User: The target is a thioredoxin family protein from Neolewinella.

Target sequence: MSHLSEHKSLSDSSLNLWLNQSDQQLVLVVFKADWAGGVAILKGFIDKILIEMPGVQVYWVDVESNKDLSLSFGINQIPSIIMLRDHEVVDHINGILPRRKLSARMARHL

Starting minibinder: SEEEREAEELARFHFEDHPSHMANLVALGVREEGLSPAAAREKYIAEFAEDFVKDLELFRRVAAERQ

Here is the predicted structure of the unmutated complex.
């Protein structure tokens, strides 16, 4: 991944990596697409939250390059957030919540 | 303040440009908070404006990239 485009398809090993990391920290998997508005707003909110909530890992996933993964998580709105903790999906947020509501949802699973 | 007014204008522009995002938030406010649709709309515009004012340069750029 370090020498590859961010838009390349992710493999099953990437999902396993995220689940393993979720044993140690909250992991956010954020689904985006070039045709979906508001991604920059969501990124801005997440960047501000992470200043106050260090140790959260965030992965951005392009749904057009990762359709199988998107289907597996039941992604039907873009952007959407899947939260992983302790090898489980602990939250699924469709669209963009106000920053304070998003922060509160994340704090439940630290 | 002038920055607070600008942030509100940026938030309103975003929701005018993304009506389905506003519709989703209105549904949330009606379902979870018992708000009227009009009250939910104004509440979420205000909440997004509160965050926009904290980083106006970013959200000015986001608005400019729309057209």
């Amino acid at each position: 991944m370090s020498h590859l485009s961010e838009h390349k398809s992710l493999s099953d090993s990437s999902l396993n990596l995220w689940l393993n990391q979720s044993d140690q920290q909250l992991v956010l998997v954020v689904f985006k697409a070039d045709w979906a508005g508001g991604v920059a707003i969501l990124k801005g909110f997440i960047d501000k939250i992470l200043i106050e909530m260090p140790g959260v890992q965030v992965y951005w996933v392009d749904v057009e390059s990762n359709k199988d993964l998107s289907l597996s998580f039941g992604i039907n709105q873009i952007p959407s957030i899947i939260m992983l903790r302790d090898h489980e999906v602990v939250d699924h947020i469709n669209g963009i919540l106000p920053r304070r509501k998003l922060s509160a949802r994340m704090a439940r699973h630290l | 303040s002038e920055e607070e007014r600008e942030a509100e204008e940026l938030a309103r522009f975003h929701f005018e440009d993304h009506p389905s995002h506003m519709a989703n938030l209105v549904a949330l406010g009606v379902r979870e908070e018992g708000l009227s649709p009009a009250a939910a709309r104004e509440k979420y515009i205000a909440e997004f404006a509160e965050d926009f004012v904290k980083d106006l340069e970013l959200f000015r750029r986001v608005a400019a990239e729309r057209q």

Model: All structures and binding effects here are computed, not measured, and may be mistaken.

User: What is the verdict on F13→R with H14→F in the binder?

Model: Strongly beneficial, as predicted. In helix 1, H14 touches target I41, while the greasier F14 covers both I41 and G38. Position 13 has no lasting contact either way, so F14 is the likelier cause. Binder H21 also shifts its hydrogen bond from the target backbone at I96 to G37, and binder V62 meets target A40. This becomes the best design so far, the base for further steps until something beats it.

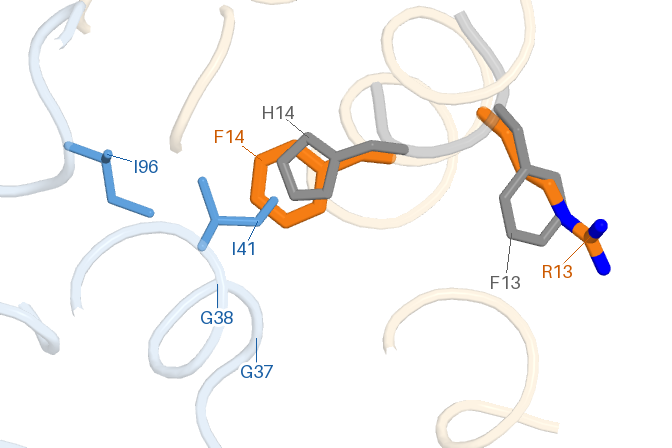
H14→F and F13→R near target G37, G38, I41 and I96, with old side chains gray, new ones orange and target residues blue. Throughout, dashed lines are the polar contacts of just the one model drawn; a bond that most other predictions lack is treated as absent in the text.

User: Would F52→M with K54→I count as affinity-maturing?

Model: No, predicted affinity erodes sharply. In helix 3, F52 rests against target I41 and F45, whereas methionine only grazes I41. I54 removes a positive charge near target R99 but scarcely reaches target K48. Losing the aromatic packing may outweigh that relief.

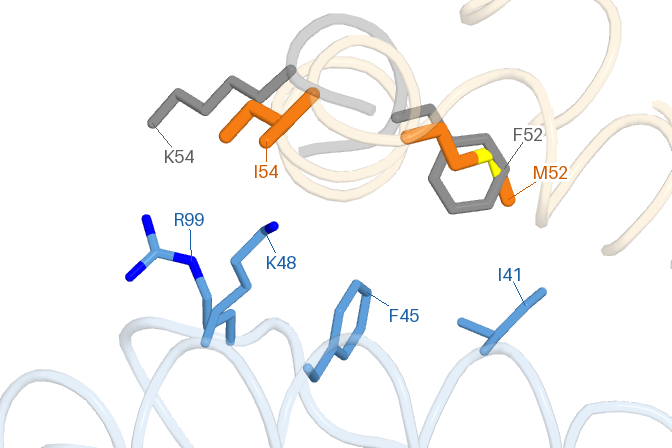
K54→I and F52→M with target I41, F45, K48 and R99.

User: Does the binder bind better with F14→I and F48→M?

Model: No, it is predicted to bind far worse, and no reliable bound structure emerges. Both rings had covered hydrophobic surface: F14 at target G38 and I41, and helix 3's F48 across target I41, F45, I96, L97 and P98. Either loss could be responsible.

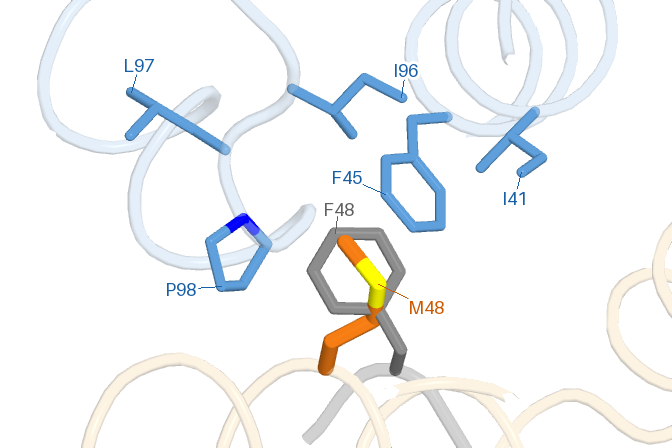
F48→M with target I41, F45, I96, L97 and P98.

User: Do L25→K and R66→Q undermine the best design so far?

Model: Yes, severely in the prediction, which leaves the binding mode uncertain. L25 in helix 2 had leaned on target L97, while R66 in helix 4 had no stable partner. A charge beside that hydrophobic patch is the likelier problem.

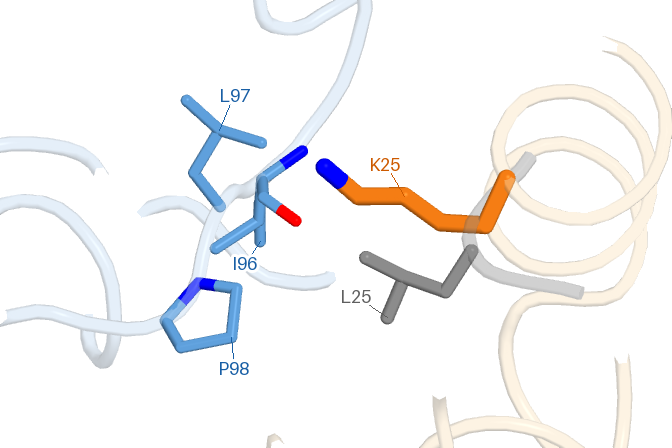
L25→K with target I96, L97 and P98.

User: If E16→R and V53→G were made, would binding suffer?

Model: No, predicted binding actually improves, and this is now the best design so far. Neither position, in helices 1 and 3 respectively, keeps contact with the target before or after. Binder D55 newly settles against target K48, but the contacts do not show how either substitution helps.

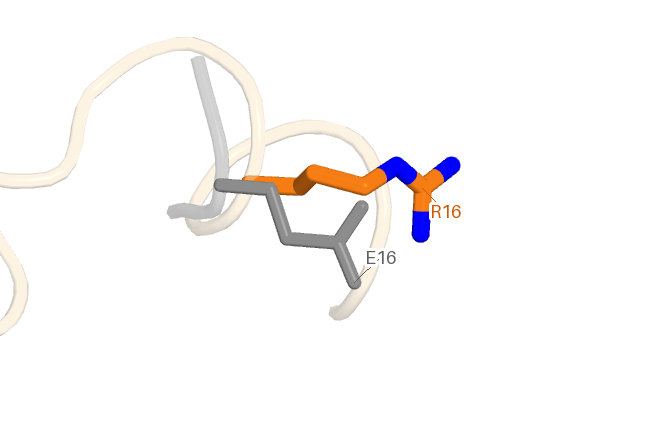
E16→R, with no target residue close enough to draw.

User: What would you expect N24→M with F59→H to do to binding strength?

Model: Probably weaken it greatly. In helix 2, N24's hydrogen bond to target Q77 gives way to methionine packing against Q77 and N94. In helix 4, F59 touches target I41 and F45, but the more polar histidine keeps only I41. Both changes plausibly cost something.

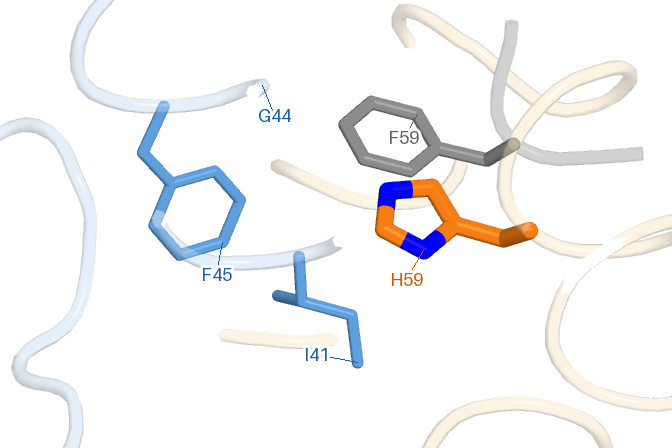
F59→H with target I41, G44 and F45.

User: Your verdict on E47→R with F48→M?

Model: Predicted to be very detrimental, with no trustworthy placement of the binder. E47 in helix 3 had touched target P98, and arginine there could be repelled by nearby target lysines and arginines. Both steps containing F48→M fare badly, which suggests the ring matters without proving it.

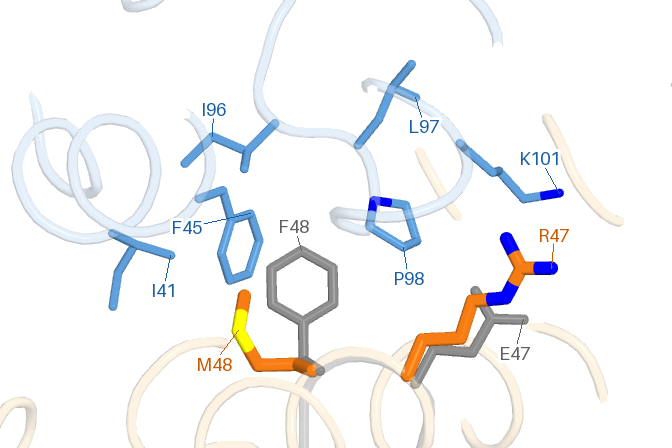
F48→M and E47→R, overlaid on the earlier design's pose, with target I41, F45, I96, L97, P98 and K101.

User: Would L25→W with F48→I mature affinity?

Model: No, computed affinity drops steeply. Tryptophan lies more fully against target I96 and L97 than leucine does, but I48 retains only target F45, giving up I96, L97 and P98. Binder D55, F59 and V62 lose contacts too. Bulk at 25 apparently cannot replace the ring at 48.

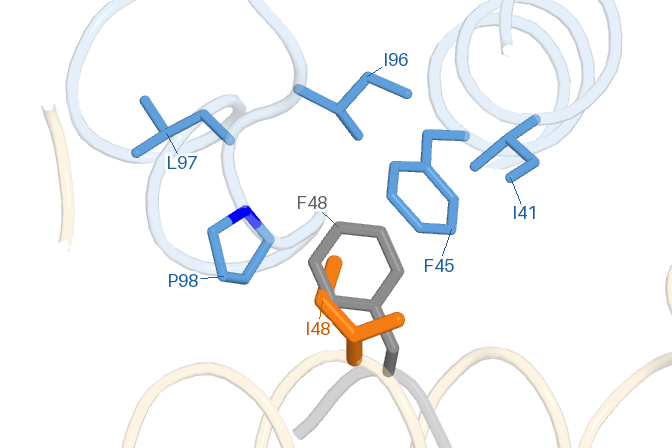
F48→I with target I41, F45, I96, L97 and P98.

User: Is binding better with N24→R and D55→N?

Model: No, much worse by prediction. R24 still hydrogen-bonds to target Q77 and adds packing there and at N94. But neutralizing D55, in the loop after helix 3, removes its salt bridge to target K48, and binder K54 now sits near that like charge. The electrostatic loss is a plausible cause.

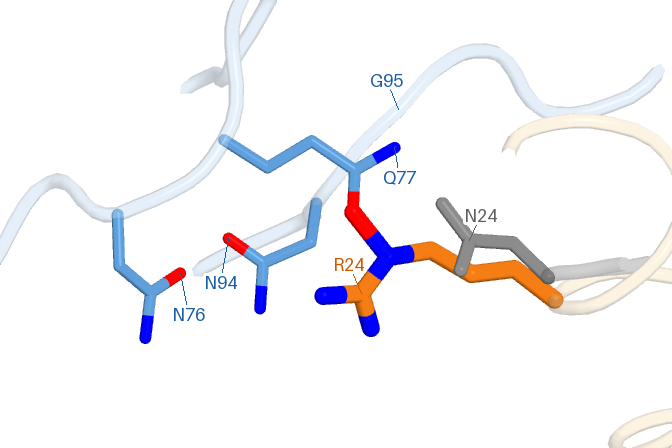
N24→R with target N76, Q77, N94 and G95.

User: Would F52→M with K54→Q undermine the best design so far?

Model: Yes, predicted binding is weaker. Glutamine replaces a lysine uncomfortably close to target R99 and R100, and hydrogen-bonds to R99, which looks helpful. M52, however, holds target I41 and again loses F45, probably the greater effect.

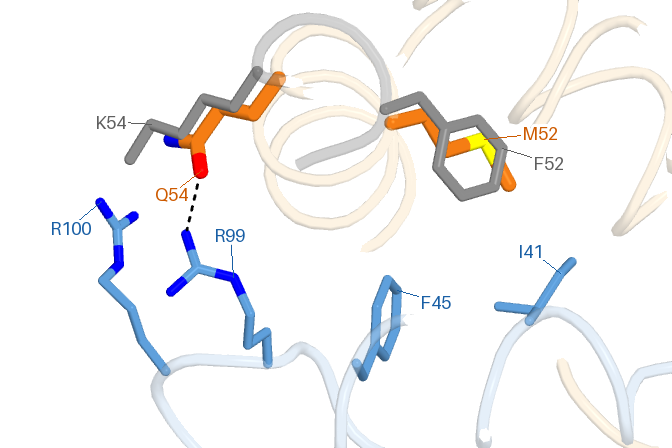
K54→Q and F52→M with target I41, F45, R99 and R100.

User: Would binding suffer with F14→L and H18→W?

Model: Yes, it is predicted to suffer badly, and the complex cannot be modelled with confidence. F14 had covered target G38 and I41, and H18, in the loop after helix 1, had rested on target G37. Leucine may cover too little, or tryptophan may crowd the target's glycine loop.

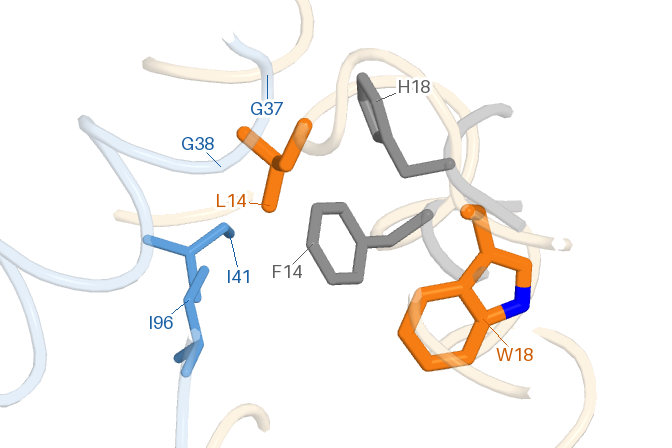
F14→L and H18→W, overlaid on the earlier design's pose, with target G37, G38, I41 and I96.

User: What should K43→W with V62→Y do to binding, if anything?

Model: Probably nothing much, so neither is kept. W43 in helix 3 removes a like charge near target K101 but finds no steady partner. In helix 4, Y62 keeps valine's contact with target A40 and trades I41 for G44. Even a new salt bridge from binder E47 to target R100 brings no net predicted gain.

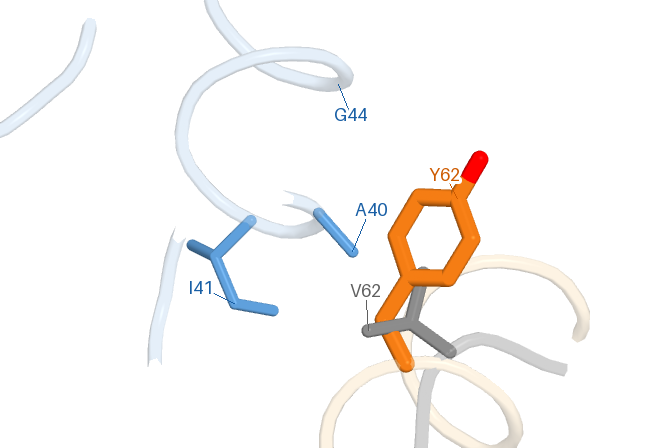
V62→Y with target A40, I41 and G44.

User: What is the verdict on H21→Y with N24→Q?

Model: Heavily detrimental in the prediction. In helix 2, Y21 keeps histidine's contacts with target G37 and I96 and adds a backbone hydrogen bond to I78, while Q24 still bonds to target Q77. The local contacts do not explain the drop. Perhaps the larger residues shift the binder, since its D51 loses a backbone bond to target R99 and its F59 leaves target F45.

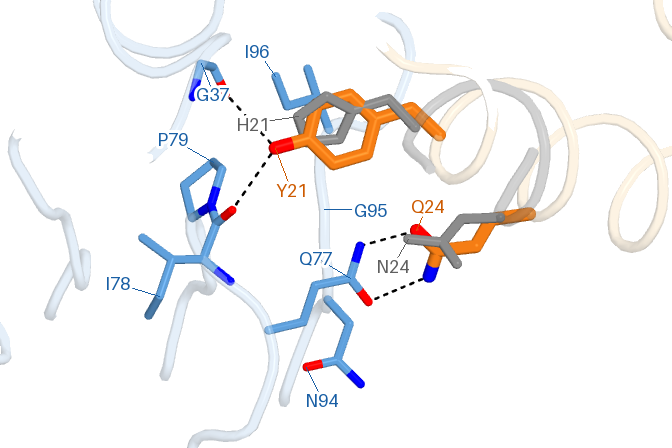
H21→Y and N24→Q with target G37, Q77, I78, P79, N94, G95 and I96.

User: Are L25→F and Y44→W affinity-maturing?

Model: No, predicted affinity falls a long way, and no dependable bound arrangement is found. L25 had brushed target I96, L97 and P98, and Y44 in helix 3 had lain against target P98 and K101. Enlarging both may overcrowd that stretch.

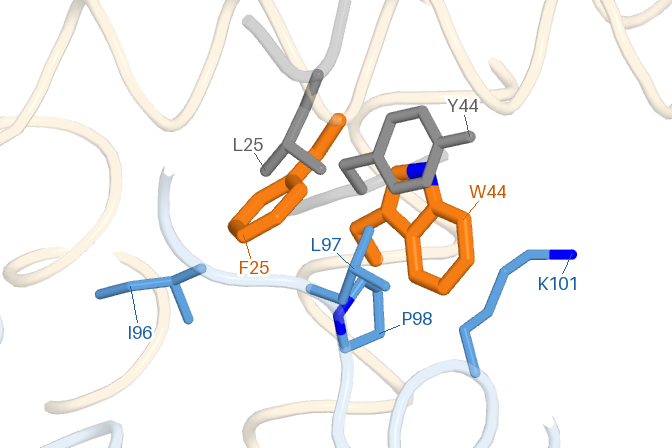
L25→F and Y44→W with target I96, L97, P98 and K101.

User: Does the binder do better with N24→H and V62→E?

Model: No, far worse as modelled. H24 touches target Q77 without asparagine's hydrogen bond. E62 loses target A40 and puts a charge against hydrophobic I41. Binder H21's bond to target G37 also disappears. Either substitution could contribute.

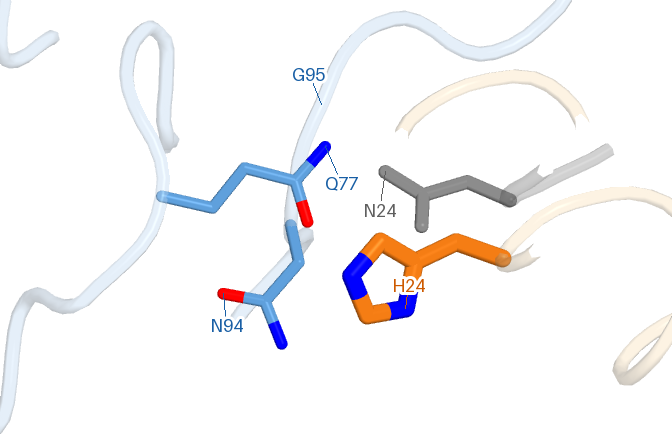
N24→H with target Q77, N94 and G95.

User: Do F14→L and K54→Q undermine the best design so far?

Model: Yes, they are predicted to undermine it deeply. Q54 again bonds to target R99, but L14 keeps only target I41, losing G38, and binder H21 loses its hold on target G37 and I96. The ring at 14 may help seat this whole end.

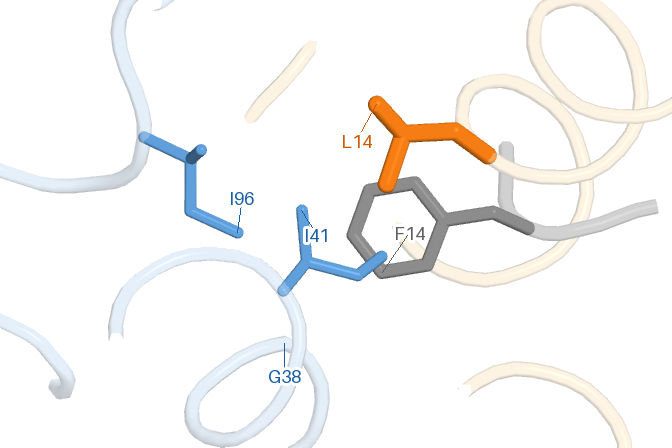
F14→L with target G38, I41 and I96.

User: If D51→K and F59→Y were made, would binding suffer?

Model: Yes, predicted binding suffers greatly, with no credible docked structure. D51 in helix 3 had touched target F45 and held R99 by a salt bridge and a backbone hydrogen bond, so lysine would likely be repelled. Tyrosine also adds a hydroxyl where F59 met hydrophobic target I41 and F45.

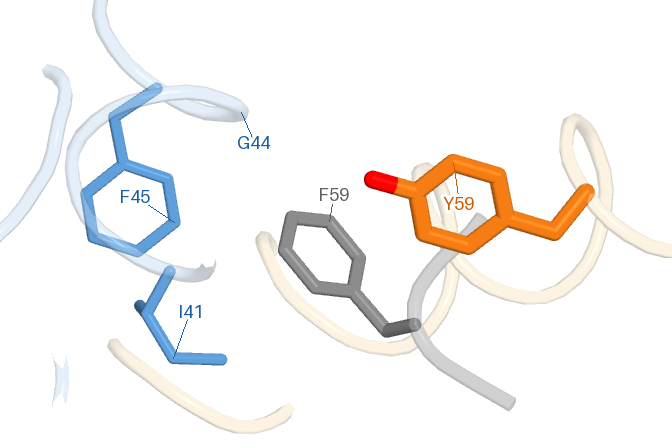
F59→Y, overlaid on the earlier design's pose, with target I41, G44 and F45.

User: What would you expect from E47→D with K54→Q?

Model: Probably stronger binding, so both are kept. The shorter D47 still touches target P98. Q54 swaps repulsion from target R99 and R100 for a hydrogen bond to R99, this time with binder F14 and F52 intact. Binder K43 also no longer sits near target K101. Charge relief is a reasonable explanation, though neither substitution is tested alone.

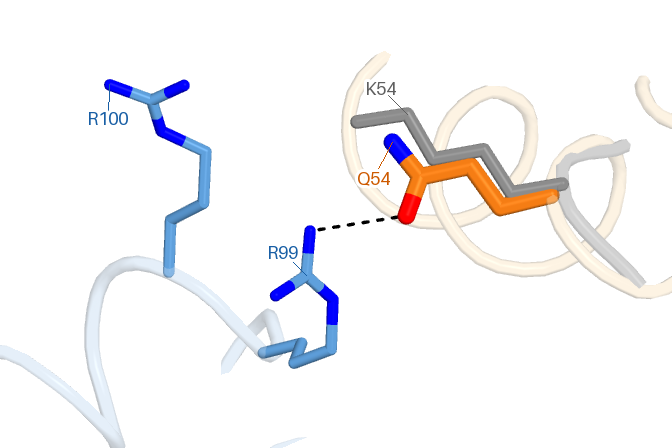
K54→Q with target R99 and R100.

User: Which design is best overall, and what does this target want?

Model: The best carries F13→R, H14→F, E16→R, E47→D, V53→G and K54→Q. It is predicted to bind far better than the start, with a confidently modelled interface.

Its sequence: SEEEREAEELARRFFRDHPSHMANLVALGVREEGLSPAAAREKYIADFAEDFGQDLELFRRVAAERQ

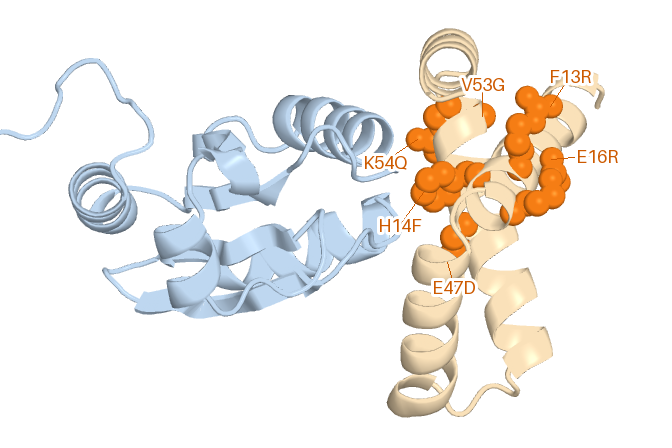
The whole final complex, target pale blue and binder pale orange, with side chains that differ from the start as orange spheres.

The predictions favor phenylalanines at binder 14, 48, 52 and 59, covering the target's hydrophobic surface from G38, I41 and F45 to I96, L97 and P98. Around them, they favor keeping L25 against target L97, Y44 against P98, and compact H21 and N24 bonding to G37 and Q77.

At the positively charged rim, they favor acidic or neutral polar binder residues: D51 and Q54 at target R99, D55 at K48, and E33 at K101.

They disfavor replacing those phenylalanines, putting charges against the hydrophobic patch, facing the rim with positive residues, and adding bulk in helix 2. Because substitutions always come in pairs, these single-position preferences remain inferences.